Mutating a Minibinder Against an FHA Domain-Containing Protein

The target is an FHA domain-containing protein from an Actinomycetales bacterium.

Target sequence: MPPNPHVFWTPRPVLGRLVCSNGDVFVLDRGLVLGRSPVIPDGHQGDVPNLVKLVDHTLEISSQHVEIRLDHWMVLAIDLGSTNGTDVRAPGREPVRLVPGVPELLEPGAVVSLADVLTLTFEVW

Starting binder sequence: MNYFERQFAELARGPLLLREMEDLFRKYPRDDRFARRAARRLYRLYRRLGFRDPEVIRLFEDRLQ

Modelled complex:
Amino acid sequence: MPPNPHVFWTPRPVLGRLVCSNGDVFVLDRGLVLGRSPVIPDGHQGDVPNLVKLVDHTLEISSQHVEIRLDHWMVLAIDLGSTNGTDVRAPGREPVRLVPGVPELLEPGAVVSLADVLTLTFEVW
Amino acid sequence: MNYFERQFAELARGPLLLREMEDLFRKYPRDDRFARRAARRLYRLYRRLGFRDPEVIRLFEDRLQ
């Protein structure tokens, strides 16, 4: 896609990182789609997300499990219709089960749990 | 200062933070809870880093009333 000259004046900021319980670290300079066989969601707009293939021998993580979307300095988690669900726990609070397709704001320190198999911790550094 | 805060400060030194916040507030209703929480966090950071542009302060405070 050819660059838009006006876009050169508003580079995407680095909003932090997600630290996965498997040891991987994902820098939040663009969105992510995570799952066992992730694809770009239908109707996606904006920057192309990084597709993060998660290894899960228990097969409890869905092929398209959760999307991390960046919007105006907000980091949003969206469950993609996962079979076993996505939970978000903000620091000092009880976990909330995501409603599929409904964005949930991640604050620094939030932990996203995929099917109780893997976690992603949102860190700013 | 962490990397997030450094990037925020760069935007705050120029006109880009105001533009970004105006765009966010235009996109979301005043009572959108996530946009309000994000704005509150960013306004706290803005003040903690010592920025004092009256137009930026007015934008945040008008939104967060």

Every structure and every change in binding described here is a computed prediction, not a measurement.

The tyrosine 28 to arginine variant shows essentially unchanged predicted binding. Tyr28, in a binder loop, hydrogen-bonds to target Asp71 and packs against it and Met74. Arginine forms a salt bridge with Asp71 instead, while binder Lys27 loses its own. The exchanges may simply cancel, and the starting design remains the incumbent.

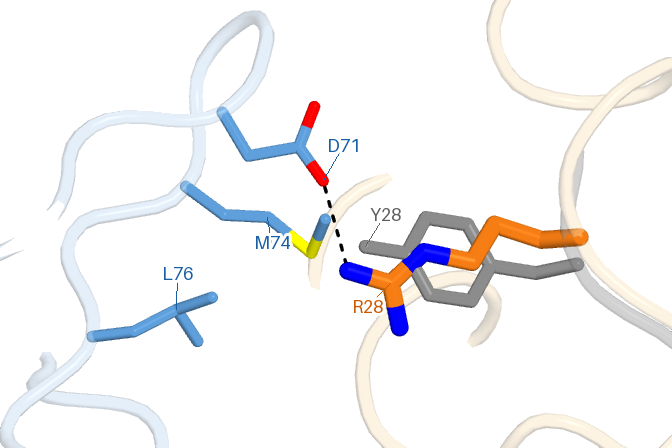
Tyrosine 28 to arginine near target Asp71, Met74 and Leu76, with the old side chain gray, the new one orange and target residues blue. The close-ups each come from a single predicted structure, whose polar contacts are dashed; the discussion ignores those that don't recur across predictions.

Should arginine 33 to leucine be adopted, the target is expected to be held more weakly. Arg33, in the binder's third helix, only grazes target Glu104. Losing a positive charge near that acid could matter, but the variant cannot be placed reliably, so the cause is uncertain. Arginine stays.

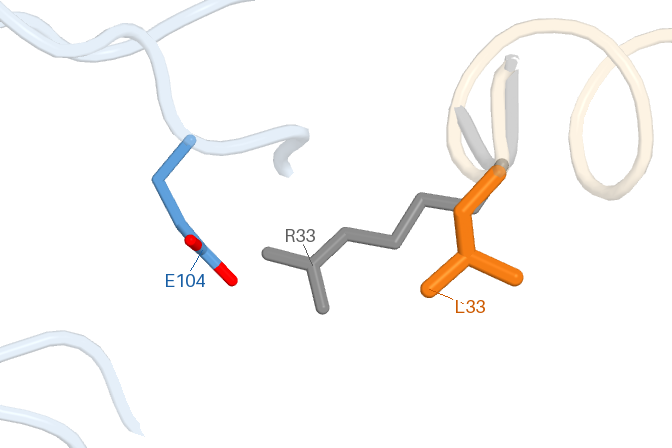
Arginine 33 to leucine near target Glu104, with the variant laid onto the earlier pose.

Changing leucine 11 to tyrosine is predicted to make the binder bind far better. Leu11, in the first helix, packs against target Trp73. Tyrosine keeps that contact, reaches target Thr10 and Pro13, and hydrogen-bonds to the backbone of Pro11. Binder Glu20 also gains a hydrogen bond to Trp73. A ring tipped with a hydroxyl seems well suited to nonpolar surface bordered by exposed backbone. This variant becomes the incumbent.

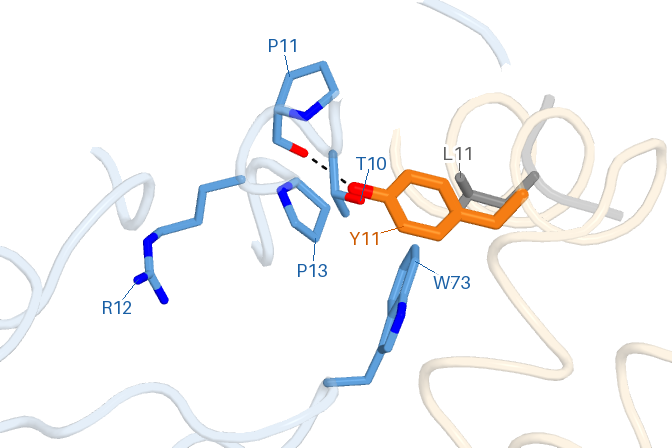
Leucine 11 to tyrosine among target Thr10, Pro11, Arg12, Pro13 and Trp73.

The tyrosine 3 to arginine variant's modelled engagement with the target likely remains steady. At this first-helix position, both residues pack against target Val14 and Trp125 and make a backbone-to-backbone hydrogen bond with Trp125, which needs no particular side chain. The bond from binder Glu20 to target Trp73 disappears at no evident cost. The incumbent stands.

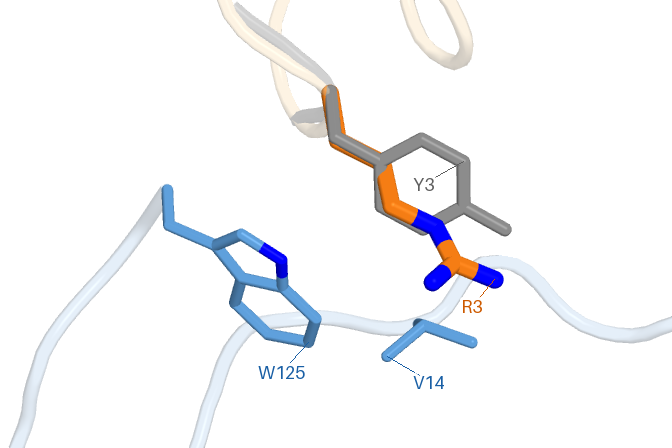
Tyrosine 3 to arginine beside target Val14 and Trp125.

The leucine 16 to tyrosine variant is expected to show weaker binding than the incumbent. Leu16, in the second helix, only brushes target Thr10. Tyrosine packs against target Phe8, Thr10 and Pro11 and hydrogen-bonds to the Trp9 backbone. The Glu20 bond is lost, but that was harmless before, so the contacts do not explain the decline. Leucine stays.

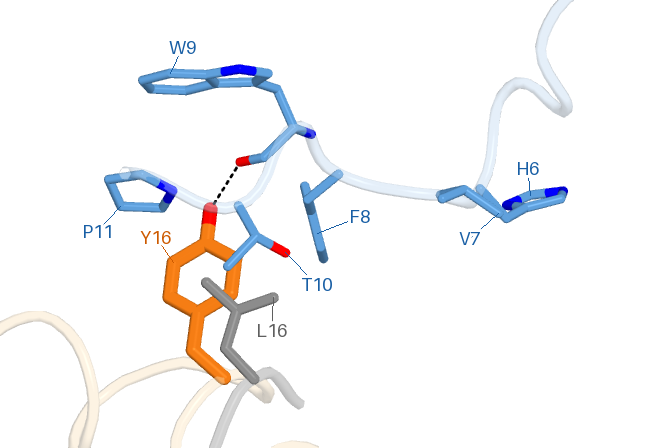
Leucine 16 to tyrosine along target His6 through Pro11.

The glutamine 7 to serine variant shows far poorer predicted binding. Gln7, in the first helix, lies against target Pro13 and Val14 and hydrogen-bonds to the Val14 backbone. Serine makes only faint contact with Val14, and the Glu20 bond again disappears. Although polar, serine is probably too short to reach the backbone, and it is rejected.

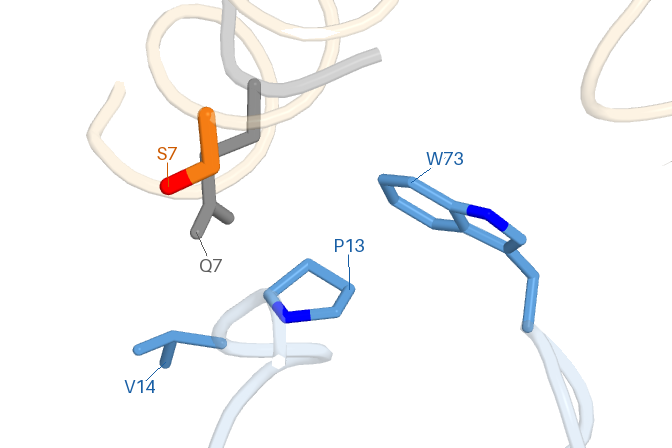
Glutamine 7 to serine near target Pro13, Val14 and Trp73.

Should phenylalanine 34 to methionine be adopted, the target is predicted to be held about as tightly. Phe34, in the third helix, rests on target Glu104 and Leu105. Methionine keeps Leu105 and reaches Met74, Leu76 and Pro103, while binder Tyr28 and Arg41 lose some packing. A long, flexible nonpolar chain apparently serves as well as a ring. The incumbent is unchanged.

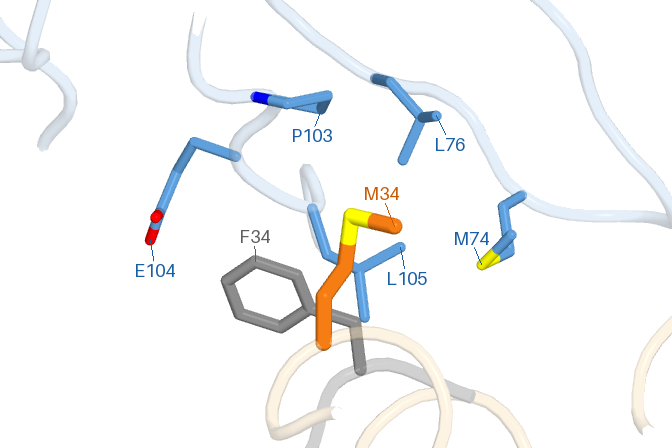
Phenylalanine 34 to methionine near target Met74, Leu76, Pro103, Glu104 and Leu105.

Changing glutamine 7 to methionine makes the binder bind far worse in the model. Methionine still packs against target Pro13, but the Val14 packing and hydrogen bond are gone, as is the Glu20 bond. Because methionine is close to glutamine in length, the result suggests that the amide matters as well as reach. Glutamine stays.

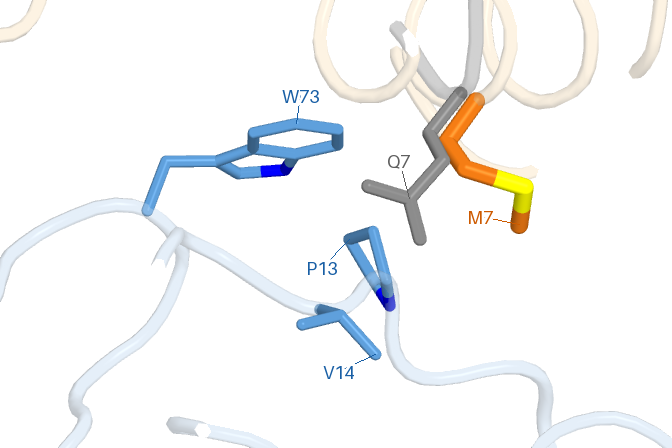
Glutamine 7 to methionine near target Pro13, Val14 and Trp73.

The phenylalanine 4 to methionine variant's predicted engagement fades sharply. Phe4, in the first helix, packs against target Leu15 and Trp73, and its backbone hydrogen-bonds to that of Trp125. Methionine touches Trp73 and Val124 but loses Leu15 and the backbone bond, while binder Tyr3 and Gln7 lose hold of target Val14. The ring may help seat this whole stretch of helix, and it is retained.

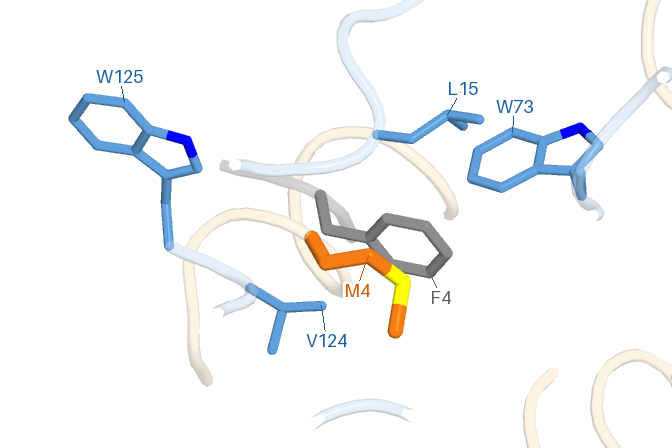
Phenylalanine 4 to methionine among target Leu15, Trp73, Val124 and Trp125.

The tyrosine 11 to tryptophan variant will presumably show much weaker computed binding than the incumbent. No dependable pose emerges, so its contacts are unknown. Tryptophan is bulkier and lacks the hydroxyl that can bond to the backbone of target Pro11, and either difference could be responsible. Tyrosine stays.

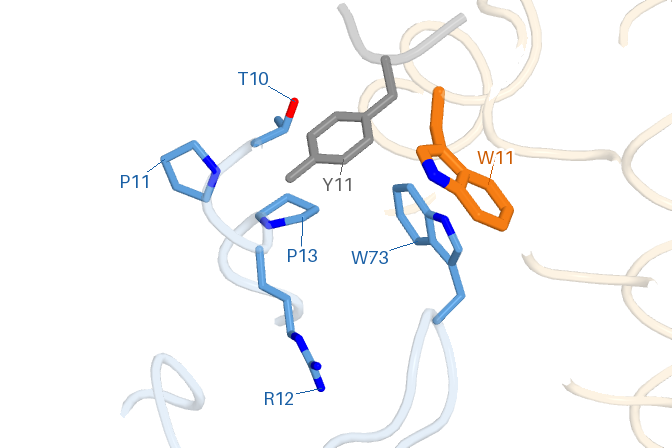
Tyrosine 11 to tryptophan near target Thr10 through Pro13 and Trp73.

The alanine 38 to threonine variant shows better predicted binding. Both residues pack against target Met74 from the third helix, and no new partner appears. The somewhat larger threonine may fill the space more snugly, though the contacts alone do not account for the gain. This variant, which also carries Tyr11, becomes the incumbent.

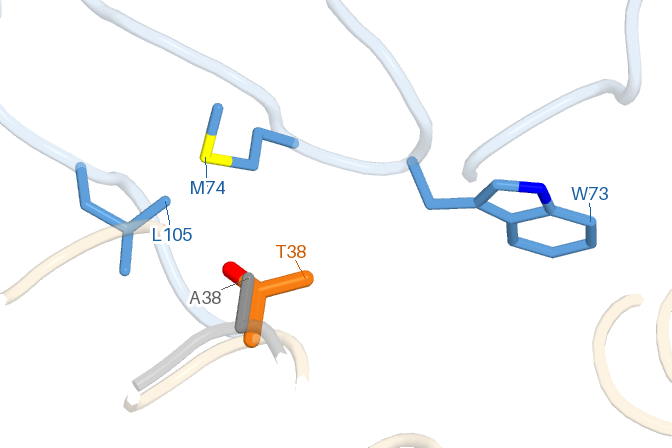
Alanine 38 to threonine near target Trp73, Met74 and Leu105.

Should phenylalanine 4 to tyrosine be adopted, the target is expected to be held far more weakly. Tyrosine keeps target Leu15 and Val124 and meets Pro108 and Phe122, but loses Trp73 and the backbone bond to Trp125. The added hydroxyl may fit poorly in this nonpolar site and shift the binder. Methionine forfeited the same bond, so a close fit seems necessary. Phenylalanine stays.

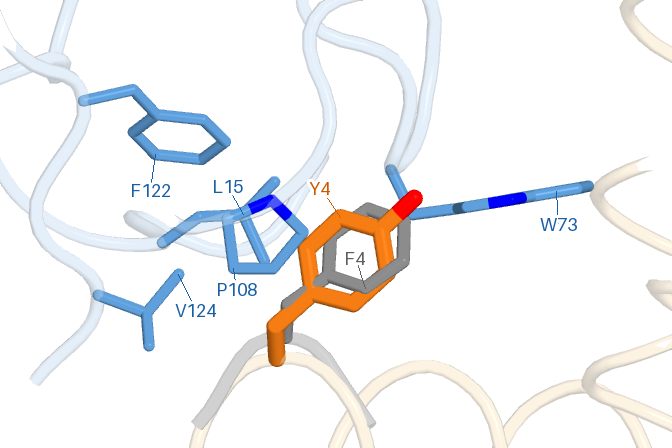
Phenylalanine 4 to tyrosine near target Leu15, Trp73, Pro108, Phe122 and Val124, with the old binder laid onto the new pose.

Changing tyrosine 3 to arginine, now alongside Thr38, makes virtually no difference to predicted binding. Packing against target Val14 and Trp125 persists, as does the backbone bond. Arginine's long hydrocarbon stem can evidently stand in for the ring, but the incumbent keeps tyrosine.

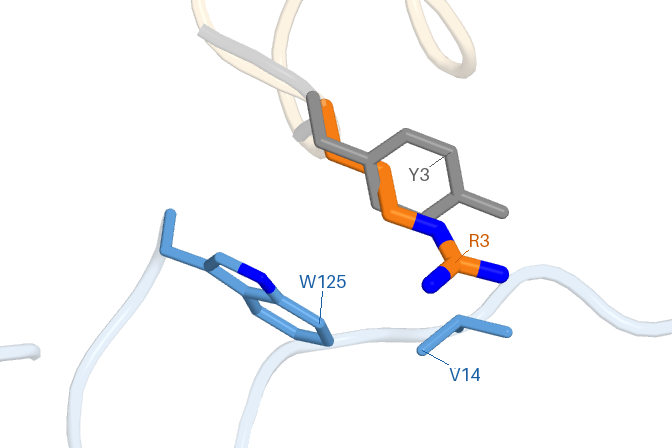
Tyrosine 3 to arginine beside target Val14 and Trp125.

The leucine 42 to phenylalanine variant's modelled engagement likely holds steady. Either residue packs against target Trp73 from the third helix. Binder Leu17, Glu20 and Leu24 gain packing, while Phe4 loses Trp73 and Asp23 loses target His72. The larger ring seems to redistribute contacts without net benefit, and it is not adopted.

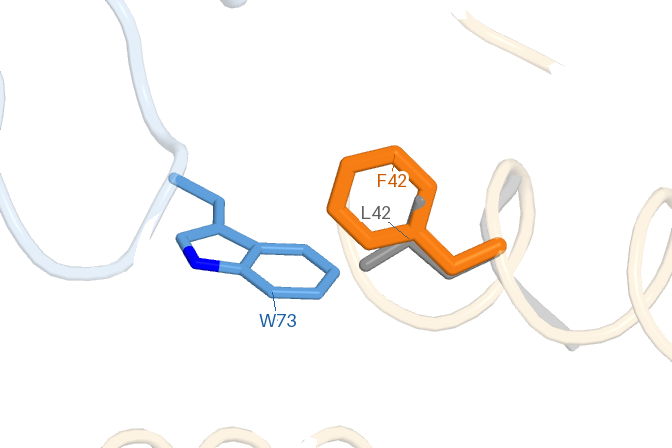
Leucine 42 to phenylalanine against target Trp73.

The phenylalanine 34 to methionine variant of the Thr38 design is expected to bind on par with the incumbent. Methionine keeps target Glu104 and Leu105 and adds Leu76 and Pro103. Touching more residues again brings no advantage, and phenylalanine stays.

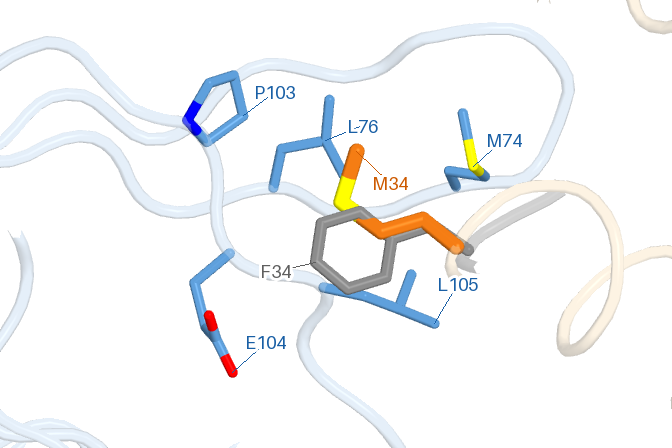
Phenylalanine 34 to methionine near target Leu76, Pro103, Glu104 and Leu105.

The aspartate 23 to tyrosine variant shows far poorer predicted binding. Asp23, in the second helix, packs against target His72. Tyrosine removes a charge and adds bulk, but without a trustworthy pose neither effect can be singled out. Aspartate is retained.

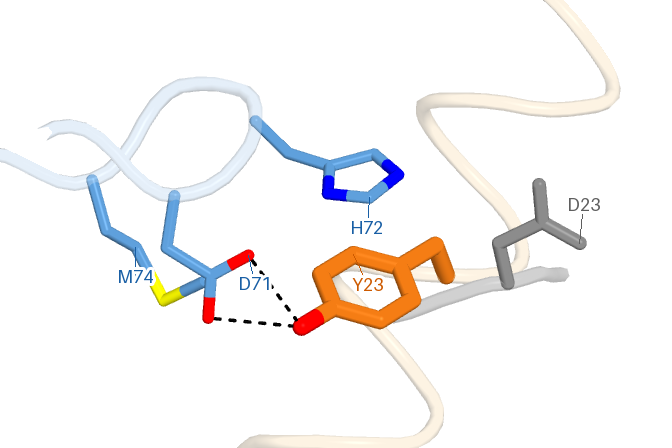
Aspartate 23 to tyrosine near target Asp71, His72 and Met74.

Should arginine 37 to asparagine be adopted, the model has the target held more weakly. Arg37, in the third helix, packs against target Leu105 but lies near the like charge of target Arg93. Asparagine removes that pairing, yet only skims Leu105 and Glu107. The long side chain's packing probably outweighs any repulsion, and arginine stays.

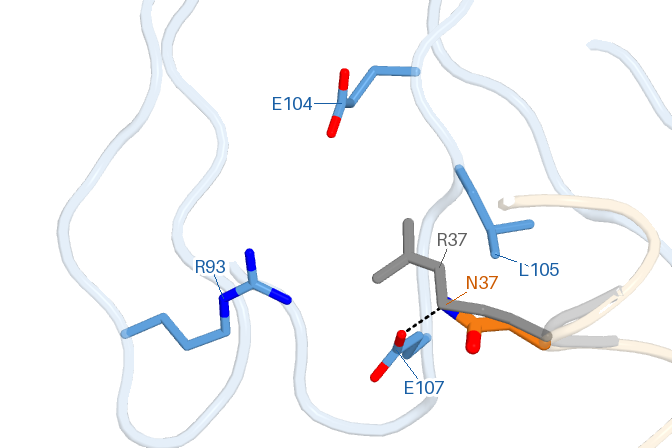
Arginine 37 to asparagine near target Arg93, Glu104, Leu105 and Glu107.

Changing phenylalanine 34 to valine is predicted to make the binder bind far worse. Valine makes only glancing contact with target Met74, Leu76, Pro103 and Leu105. Farther away, binder Asn2, Tyr3 and Phe4 lose packing or backbone bonds with target Trp125. Since methionine is tolerated, the likely problem is valine's short, branched shape. The incumbent stands.

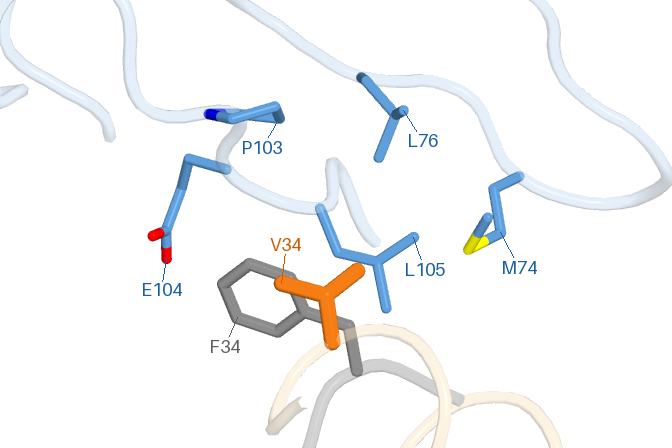
Phenylalanine 34 to valine near target Met74, Leu76, Pro103, Glu104 and Leu105.

The glutamine 7 to arginine variant's computed engagement drops steeply. Arginine keeps target Pro13 but loses the Val14 packing and hydrogen bond, and binder Tyr3 loses Val14 and its bond to Trp125. A new salt bridge from binder Glu20 to target Arg12 does not compensate. Serine, methionine and arginine all give up the Val14 backbone bond, making it the likeliest common cause. Glutamine stays.

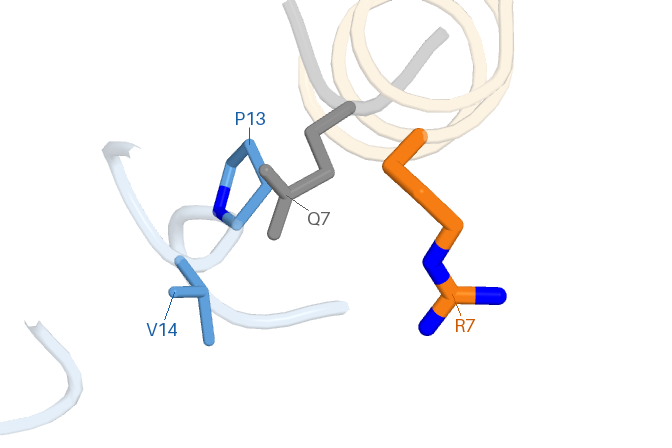
Glutamine 7 to arginine beside target Pro13 and Val14.

The best design overall carries leucine 11 to tyrosine and alanine 38 to threonine. It has a confidently modelled interface and is predicted to bind far better than the starting design.

Final binder sequence: MNYFERQFAEYARGPLLLREMEDLFRKYPRDDRFARRTARRLYRLYRRLGFRDPEVIRLFEDRLQ

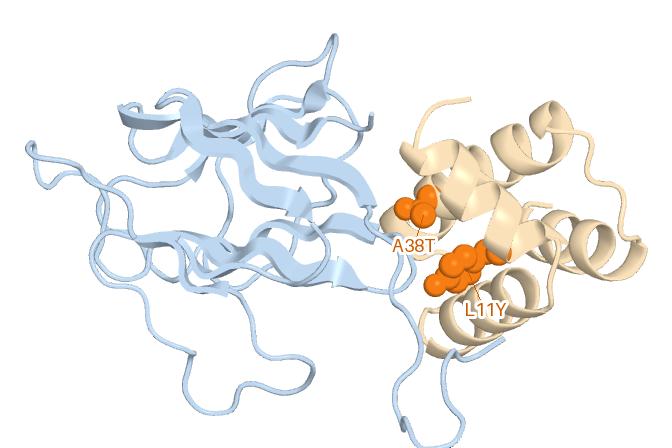
The final complex, with the target pale blue, the binder pale orange and the mutated side chains as orange spheres.

The predictions favor a first helix that combines close packing with hydrogen bonds to the target's backbone. Binder position 4 wants phenylalanine against target Leu15, Trp73 and Val124, with its backbone bonded to Trp125. Position 7 wants glutamine for the Val14 backbone, and position 11 wants tyrosine to lie against Pro13 and Trp73 while bonding to Pro11. Even similar replacements fare badly at these positions, whereas position 3 accepts tyrosine or arginine.

Elsewhere, the predictions favor threonine at binder position 38 against target Met74, phenylalanine or methionine at 34 and arginine at 37 over Leu105, and leucine or phenylalanine at 42 against Trp73. Binder Asp23 is best kept beside target His72, with lysine at 27 and tyrosine or arginine at 28 facing Asp71. They disfavor short side chains at 34 and 37, leucine at 33, and tyrosine at 16 or 23.